Student: The target is an NAD(P)H-dependent oxidoreductase from Virgibacillus: MKIAVIHGSSRQNGNAEYLAYHAVPKEKATHIHLQDYHIQQIIDERHEVKGFKNVHDDHKELIDLMLRHEIIVFSTPIYWYSLSGPMKTFIDRWSQIMRDPNYAHFRGELKKKKAYLIAVGGDNPTIKGLPLVQQFNYICQFFGMEFAGYVLGQASKPGDIKNNKRALDEAAVLVTEINL

The starting minibinder is: MVRKIAFLLKTRFEQHPPNPASPYIERALEVLRRGGPDAVREATALVRRAAENVGDNDLERQQLERIARLLARLL

Predicted structure:
Amino acid sequence: MKIAVIHGSSRQNGNAEYLAYHAVPKEKATHIHLQDYHIQQIIDERHEVKGFKNVHDDHKELIDLMLRHEIIVFSTPIYWYSLSGPMKTFIDRWSQIMRDPNYAHFRGELKKKKAYLIAVGGDNPTIKGLPLVQQFNYICQFFGMEFAGYVLGQASKPGDIKNNKRALDEAAVLVTEINL
Amino acid sequence: MVRKIAFLLKTRFEQHPPNPASPYIERALEVLRRGGPDAVREATALVRRAAENVGDNDLERQQLERIARLLARLL
């Protein structure tokens, strides 16, 4: 069973990235670091006569890579109680993909997948991260992806997550296809 | 396996304020901690009852139903 980890971190070696490696051994997943790619913000052209203009960036390459996996782990810092900018930009562009004639299979493939969320923030995320979890749940519901589990980790400074035993323990059992 | 599933259940319980599902979750955790030949079967039934009692919380219900399925695979 193929696993992809999509990292929305805006910095290298962040707490959310570390927690994701703890949940899924680095060698057991394809890792996609969104900050390493060019993904243009959505320009919502769905109601234009010609629809969405073609965008020459890395988004379709990353969609194709994601679709080859059965389990998708979304790893993000919590910025303003929500997904990071890179992660939100990546997902916003799904509005364009689902309307692309070359991606008629997009929704059908997402329906087969299990999604996990790993989110790390400094402001009491076990409570204040719950709106993000529900927002992500609605995204999964829309596409028919099984939202299989999540971890909300408390960490502020780089490296703090290593000292958060509860978050590490939760991550270690999160992806049941590895652990069960 | 049982310990890992019990931990998943515990983390879900701790993240939500008390609701009508809470007594079933507490009993399931106690049953799993005590152990014994019927522990998994009894806990599975209790987690399913918890899921029936979460009201309008679709996310909590989904997570509880998943945990019940994980327990049931051990039977």
């Amino acid at each position: 069973m193929k696993i992809a980890v999509i990292h929305g971190s805006s910095r290298q070696n962040g707490n959310a990235e570390y927690l994701a490696y703890h949940a899924v051994p680095k060698e057991k997943a394809t890792h996609i670091h969104l900050q390493d790619y060019h993904i243009q913000q959505i320009i919502d052209e769905r109601h234009e006569v010609k629809g969405f203009k073609n965008v020459h960036d890395d988004h379709k390459e990353l969609i194709d890579l994601m679709l080859r996996h059965e389990i998708i782990v979304f790893s993000t810092p919590i910025y303003w109680y929500s997904l990071s900018g890179p992660m939100k930009t990546f997902i916003d562009r799904w509005s364009q993909i689902m309307r692309d004639p070359n991606y008629a299979h997009f929704r059908g493939e997402l329906k087969k997948k299990k999604a996990y969320l790993i989110a790390v923030g400094g402001d009491n995320p076990t409570i204040k991260g719950l709106p993000l979890v529900q927002q992500f749940n609605y995204i999964c519901q829309f596409f028919g992806m099984e939202f299989a589990g999540y971890v909300l980790g408390q960490a502020s400074k780089p490296g703090d997550i290593k000292n958060n035993k509860r978050a590490l323990d939760e991550a270690a059992v999160l992806v049941t296809e590895i652990n069960l | 396996m049982v310990r890992k599933i019990a931990f998943l259940l515990k983390t879900r319980f701790e993240q939500h304020p008390p609701n009508p599902a809470s007594p079933y979750i507490e009993r399931a955790l106690e049953v799993l901690r005590r152990g014994g030949p019927d522990a998994v079967r009894e806990a599975t039934a209790l987690v399913r009852r918890a899921a029936e009692n979460v009201g309008d919380n679709d996310l909590e219900r989904q997570q509880l139903e998943r945990i019940a399925r994980l327990l049931a695979r051990l039977l």

Tutor: All the structures and binding effects we discuss are computed, not measured.

Student: Does Ile5→His reduce the binder's hold on the target?

Tutor: Yes, the predicted hold is reduced. Ile5, in the binder's first helix, rests against the target's Leu180. The mutant has no reliable bound arrangement, perhaps because polar histidine is a poor partner for leucine.

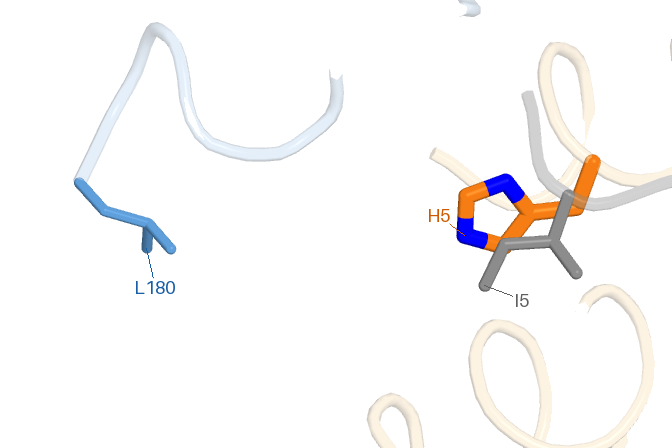
Ile5→His near target Leu180, with the old side chain gray, the new one orange and target residues blue. In every panel, a dashed line is a polar contact in that particular model; the text goes by what most predictions agree on, which may be fewer bonds.

Student: Does Lys4→Arg weaken or strengthen the grip?

Tutor: It is predicted to weaken it. Lys4 lies against the target's Val173 and Leu180. Arginine keeps the charge, but its broad tip may fit this hydrophobic patch less well. With the binder's placement uncertain, that is only an inference.

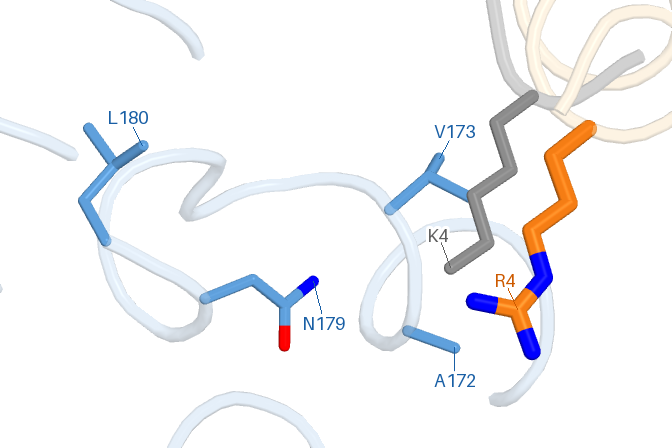
Lys4→Arg near target Ala172, Val173, Asn179 and Leu180.

Student: Does the Leu8→Phe mutant outperform the starting design?

Tutor: No, it is expected to underperform. Leu8, also in the first helix, touches the target's Val173. An aromatic ring may be too bulky here, though no dependable complex emerges to show a clash.

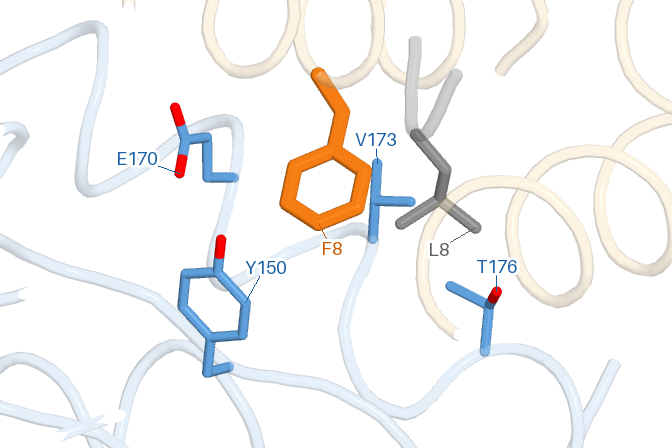
Leu8→Phe near target Tyr150, Glu170, Val173 and Thr176.

Student: How would you describe the impact of Gln62→Ser?

Tutor: Negligible, according to the prediction. Gln62, in the binder's fourth helix, only grazes the target's Asn137 and Gln141, so shortening it sacrifices little. Serine makes no lasting contact, while binder Asp58 gains a hydrogen bond to Gln141. The change is not kept.

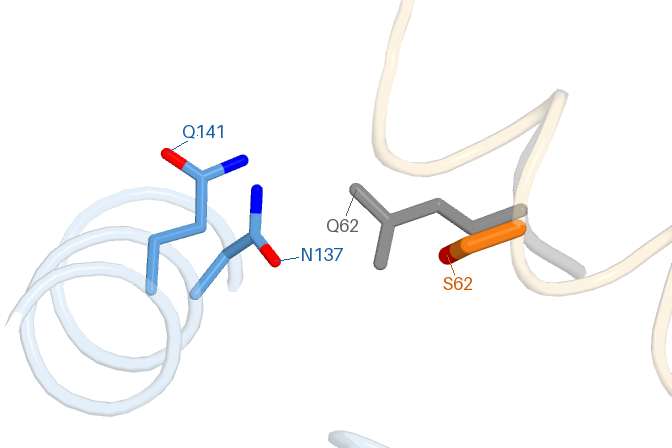
Gln62→Ser near target Asn137 and Gln141.

Student: Is Lys4→Thr + Gln15→Leu + Gln63→Val better, worse or the same?

Tutor: Worse, as modelled, with no trustworthy placement. Gln15 hydrogen-bonds to the target's Tyr150, and Gln63 to the backbone of its Phe147. Leucine and valine side chains cannot make those bonds, and threonine lacks lysine's reach. Any of these changes could be responsible.

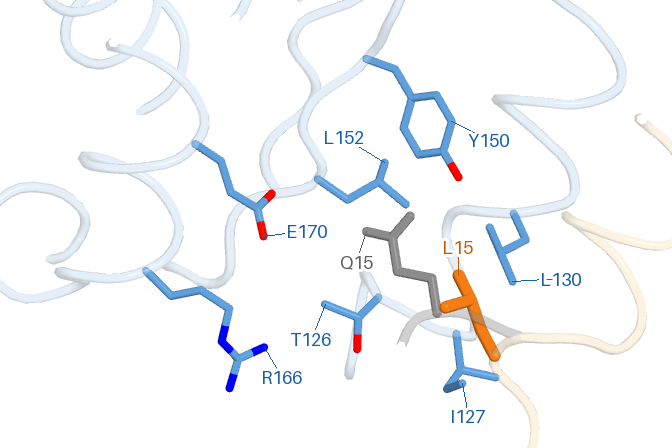
Gln15→Leu amid target residues including Thr126, Leu130 and Tyr150.

Student: Would an Arg66→Trp mutant lose grip?

Tutor: Yes, its predicted grip loosens. From the fourth helix, Arg66 forms a salt bridge with the target's Glu146 and hydrogen bonds with Tyr116, Thr176 and the Ala148 backbone. The mutant has no convincing binding position; a rigid ring may not fit where a flexible chain does.

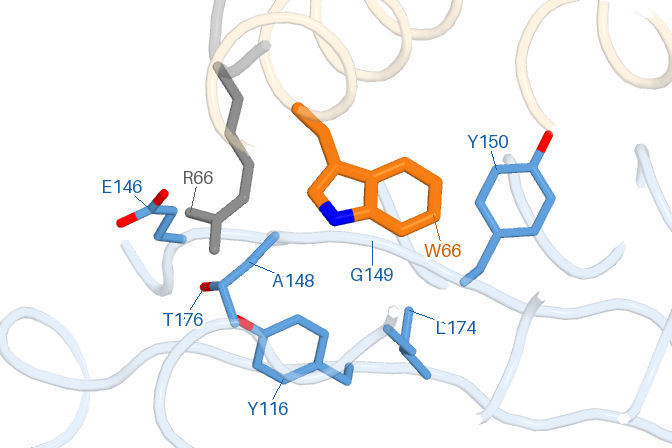
Arg66→Trp near target residues including Tyr116, Glu146, Ala148 and Thr176.

Student: Does Lys4→Asn + Gln62→Leu + Arg66→Trp reduce the hold?

Tutor: Yes, the computed hold is reduced, and the binder's position is again unclear. Tryptophan is already unfavorable alone. Shortening Lys4 and making the peripheral Gln62 hydrophobic do not rescue it, and their own effects cannot be separated.

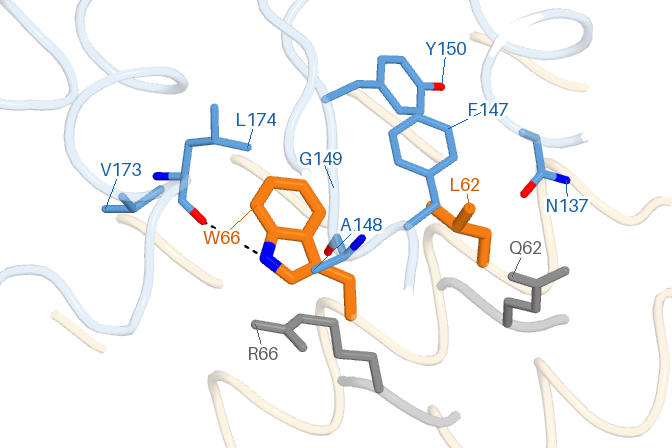
Arg66→Trp and Gln62→Leu near target residues including Asn137, Phe147, Ala148 and Tyr150.

Student: Does Arg66→Met weaken or strengthen the grip?

Tutor: It strengthens the predicted grip. Methionine gives up arginine's polar network and leans on the target's Glu177. Along the binder's first helix, Lys4 gains contact with target Asp169, Leu8 meets Glu170, and Thr11 hydrogen-bonds to Glu170. Meanwhile, binder Met1 leaves Leu180, Phe7 leaves Asp169, and Arg69 loses its salt bridge to Glu146.

A flexible, neutral chain may allow this resettling while avoiding repulsion from the target's Lys114. This mutant becomes the best design so far.

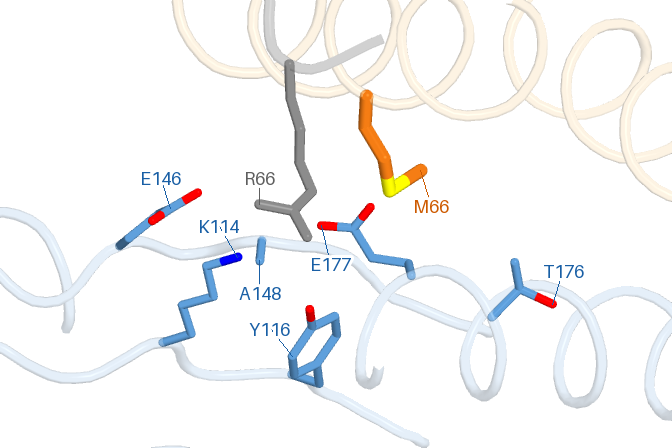
Arg66→Met near target residues including Lys114, Tyr116, Glu146 and Glu177.

Student: Does adding Gln63→Phe outperform that design?

Tutor: No, it is predicted to do far worse. Gln63 now hydrogen-bonds to the backbone of the target's Ala148 and lies against Tyr150. Phenylalanine cannot supply that bond and may crowd the backbone, although the complex is too uncertain to tell.

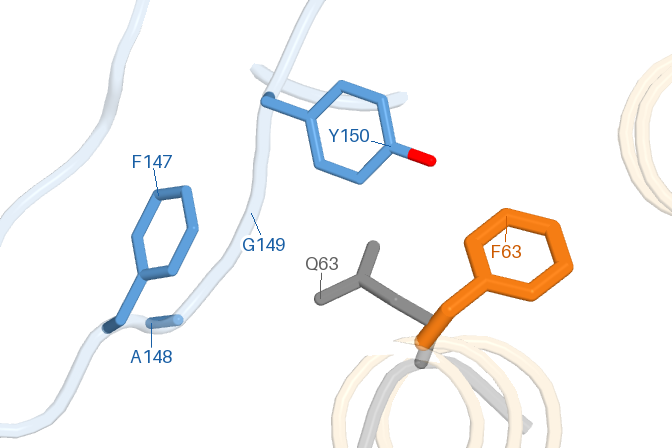
Gln63→Phe near target Phe147, Ala148, Gly149 and Tyr150.

Student: What is the impact of Phe7→Gln?

Tutor: Positive, in the prediction. In the best design so far, Phe7 has no consistent partner. Glutamine settles against the target's Arg166, and binder Arg3 gains a salt bridge to Asp169. A polar side chain plausibly suits this charged stretch of target helix better. The change is carried forward.

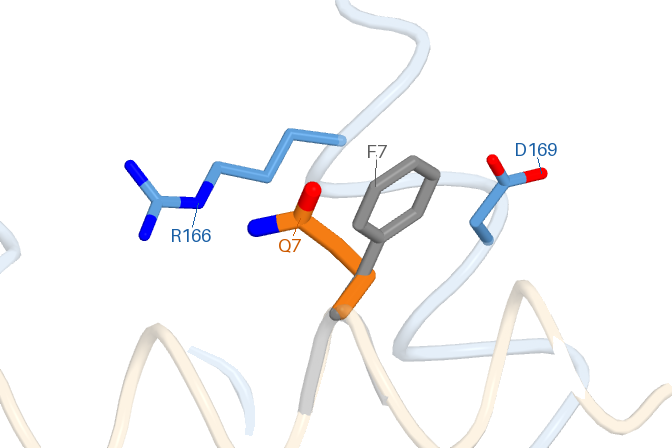
Phe7→Gln near target Arg166 and Asp169.

Student: Is Leu70→Thr better, worse or the same as the best design so far?

Tutor: Better, as computed. Leu70, in the fourth helix, touches the target's Thr176 and Glu177, whereas threonine keeps only Thr176. Binder Arg69 switches its salt bridge from Glu177 to Glu146, Arg73 gains a hydrogen bond to Thr176, and Lys4 touches Val173 as Leu8 leaves it. The smaller side chain may let its neighbors seat more favorably. Thr70 stays.

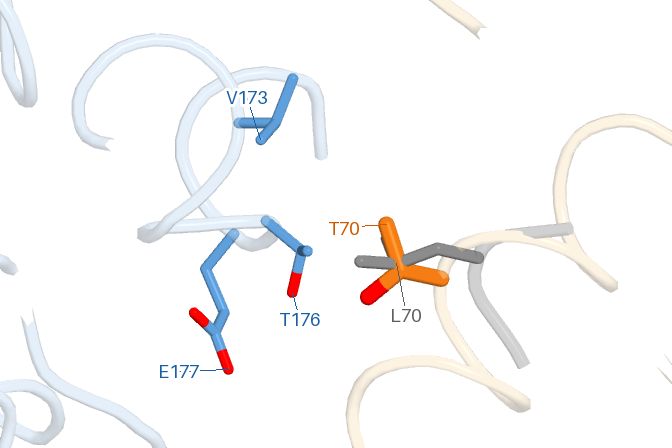
Leu70→Thr near target Val173, Thr176 and Glu177.

Student: Would a Met1→Val mutant lose grip?

Tutor: No, the expected grip stays about the same. Met1, at the binder's tip, rests on the target's Val173. Valine only brushes Val173 and Leu180, and binder Arg73 loses its bond to Thr176. These losses seem to matter little, but with no gain, Met1 remains.

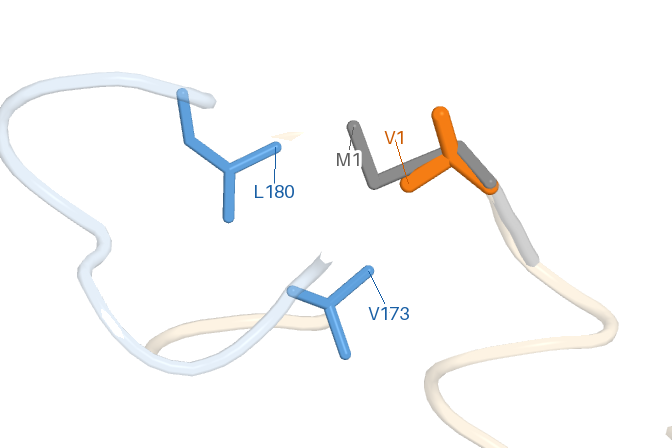
Met1→Val near target Val173 and Leu180.

Student: Does Leu8→Val + Arg41→Pro + Met66→Arg reduce the hold?

Tutor: No, the predicted hold becomes firmer. Val8 touches the target's Glu170 as leucine did. Position 41, in the binder's third helix, has no steady target contact before or after. Met66 by now only skims target Ala148 and Gly149, while arginine restores the Glu146 salt bridge and the bonds to Tyr116, Thr176 and the Ala148 backbone. Binder Met1 also gains contact with Asn179, and Gln7 with Glu170.

Arginine may suit the altered surroundings better than the original ones, but no single change can take the credit. All three are kept.

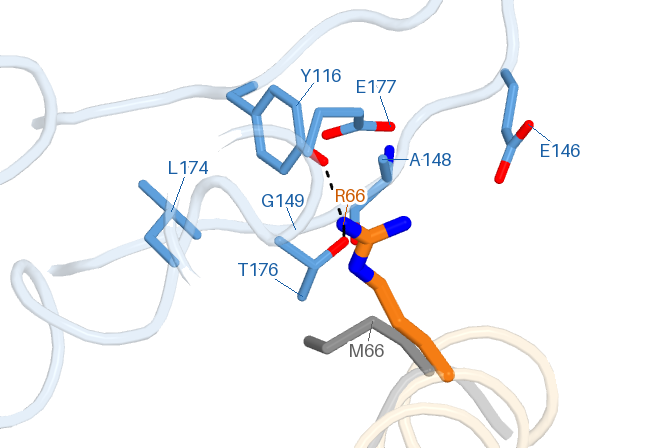
Met66→Arg near target residues including Tyr116, Glu146, Ala148 and Thr176.

Student: Does Arg73→Glu weaken or strengthen the grip?

Tutor: It weakens the modelled grip. Arg73, late in the fourth helix, hydrogen-bonds to the target's Thr176 and touches Leu180. Glutamate keeps only the Leu180 contact. The lost bond may contribute, as may a negative charge near the target's acidic residues.

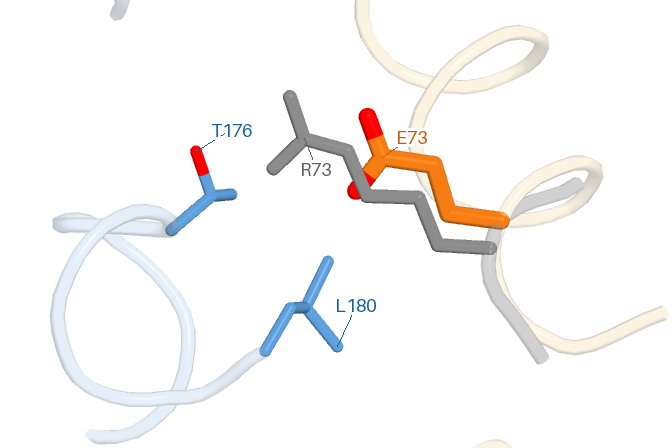
Arg73→Glu near target Thr176 and Leu180.

Student: Does Arg66→Glu outperform the best design so far?

Tutor: No, predicted binding is far worse, and no credible complex forms. Glutamate cannot reproduce arginine's bonds and would probably repel the target's Glu146. Since neutral methionine is accepted here, the negative charge likely matters beyond the lost bonds.

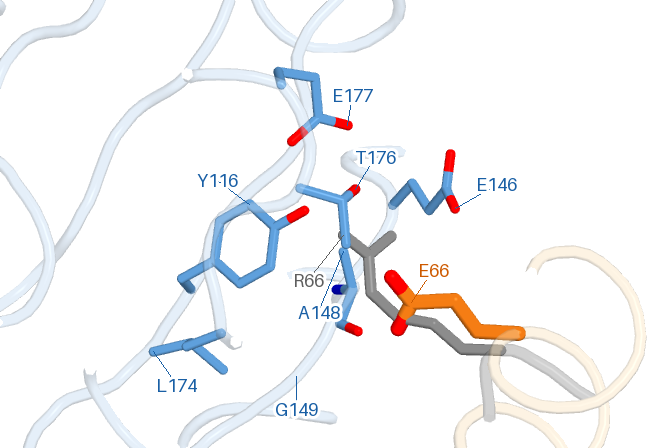
Arg66→Glu near target residues including Tyr116, Glu146, Thr176 and Glu177.

Student: Which design is best overall?

Tutor: The one carrying Phe7→Gln + Leu8→Val + Arg41→Pro + Leu70→Thr, with Arg66 restored. It is predicted to bind far better than the start, with a confidently modelled interface. Its sequence is: MVRKIAQVLKTRFEQHPPNPASPYIERALEVLRRGGPDAVPEATALVRRAAENVGDNDLERQQLERIARTLARLL

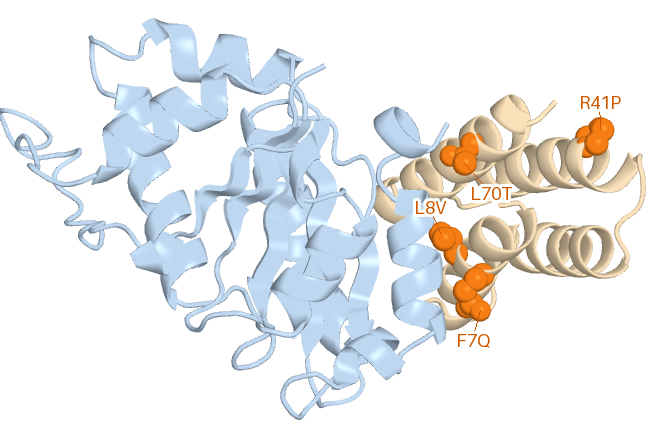
The whole final complex, with the target pale blue, the binder pale orange and side chains that differ from the start as orange spheres.

Student: What does this target want from a binder?

Tutor: The predictions favor an interface carried by the binder's first and fourth helices. In the first, Lys4 and hydrophobic Ile5 cover the target's Val173, with a modest aliphatic side chain at position 8. Polar Arg3, Gln7, Thr11 and Glu14 meet the charged patch of target Arg166, Asp169 and Glu170, while Arg12 and Gln15 hydrogen-bond at Tyr150.

In the fourth, Leu59 rests on the target's Val133 and Phe147, and Gln63 on Tyr150. Position 66 favors a long, flexible side chain, arginine or methionine depending on its surroundings. Arg69 pairs with target Glu146, and a small Thr70 and Arg73 meet Thr176 and Leu180.

Positions 1 and 62 tolerate the smaller residues tried alone. The predictions argue against arginine at 4, histidine at 5, bulky aromatics at 8, 63 and 66, and glutamate at 73 or, especially, 66.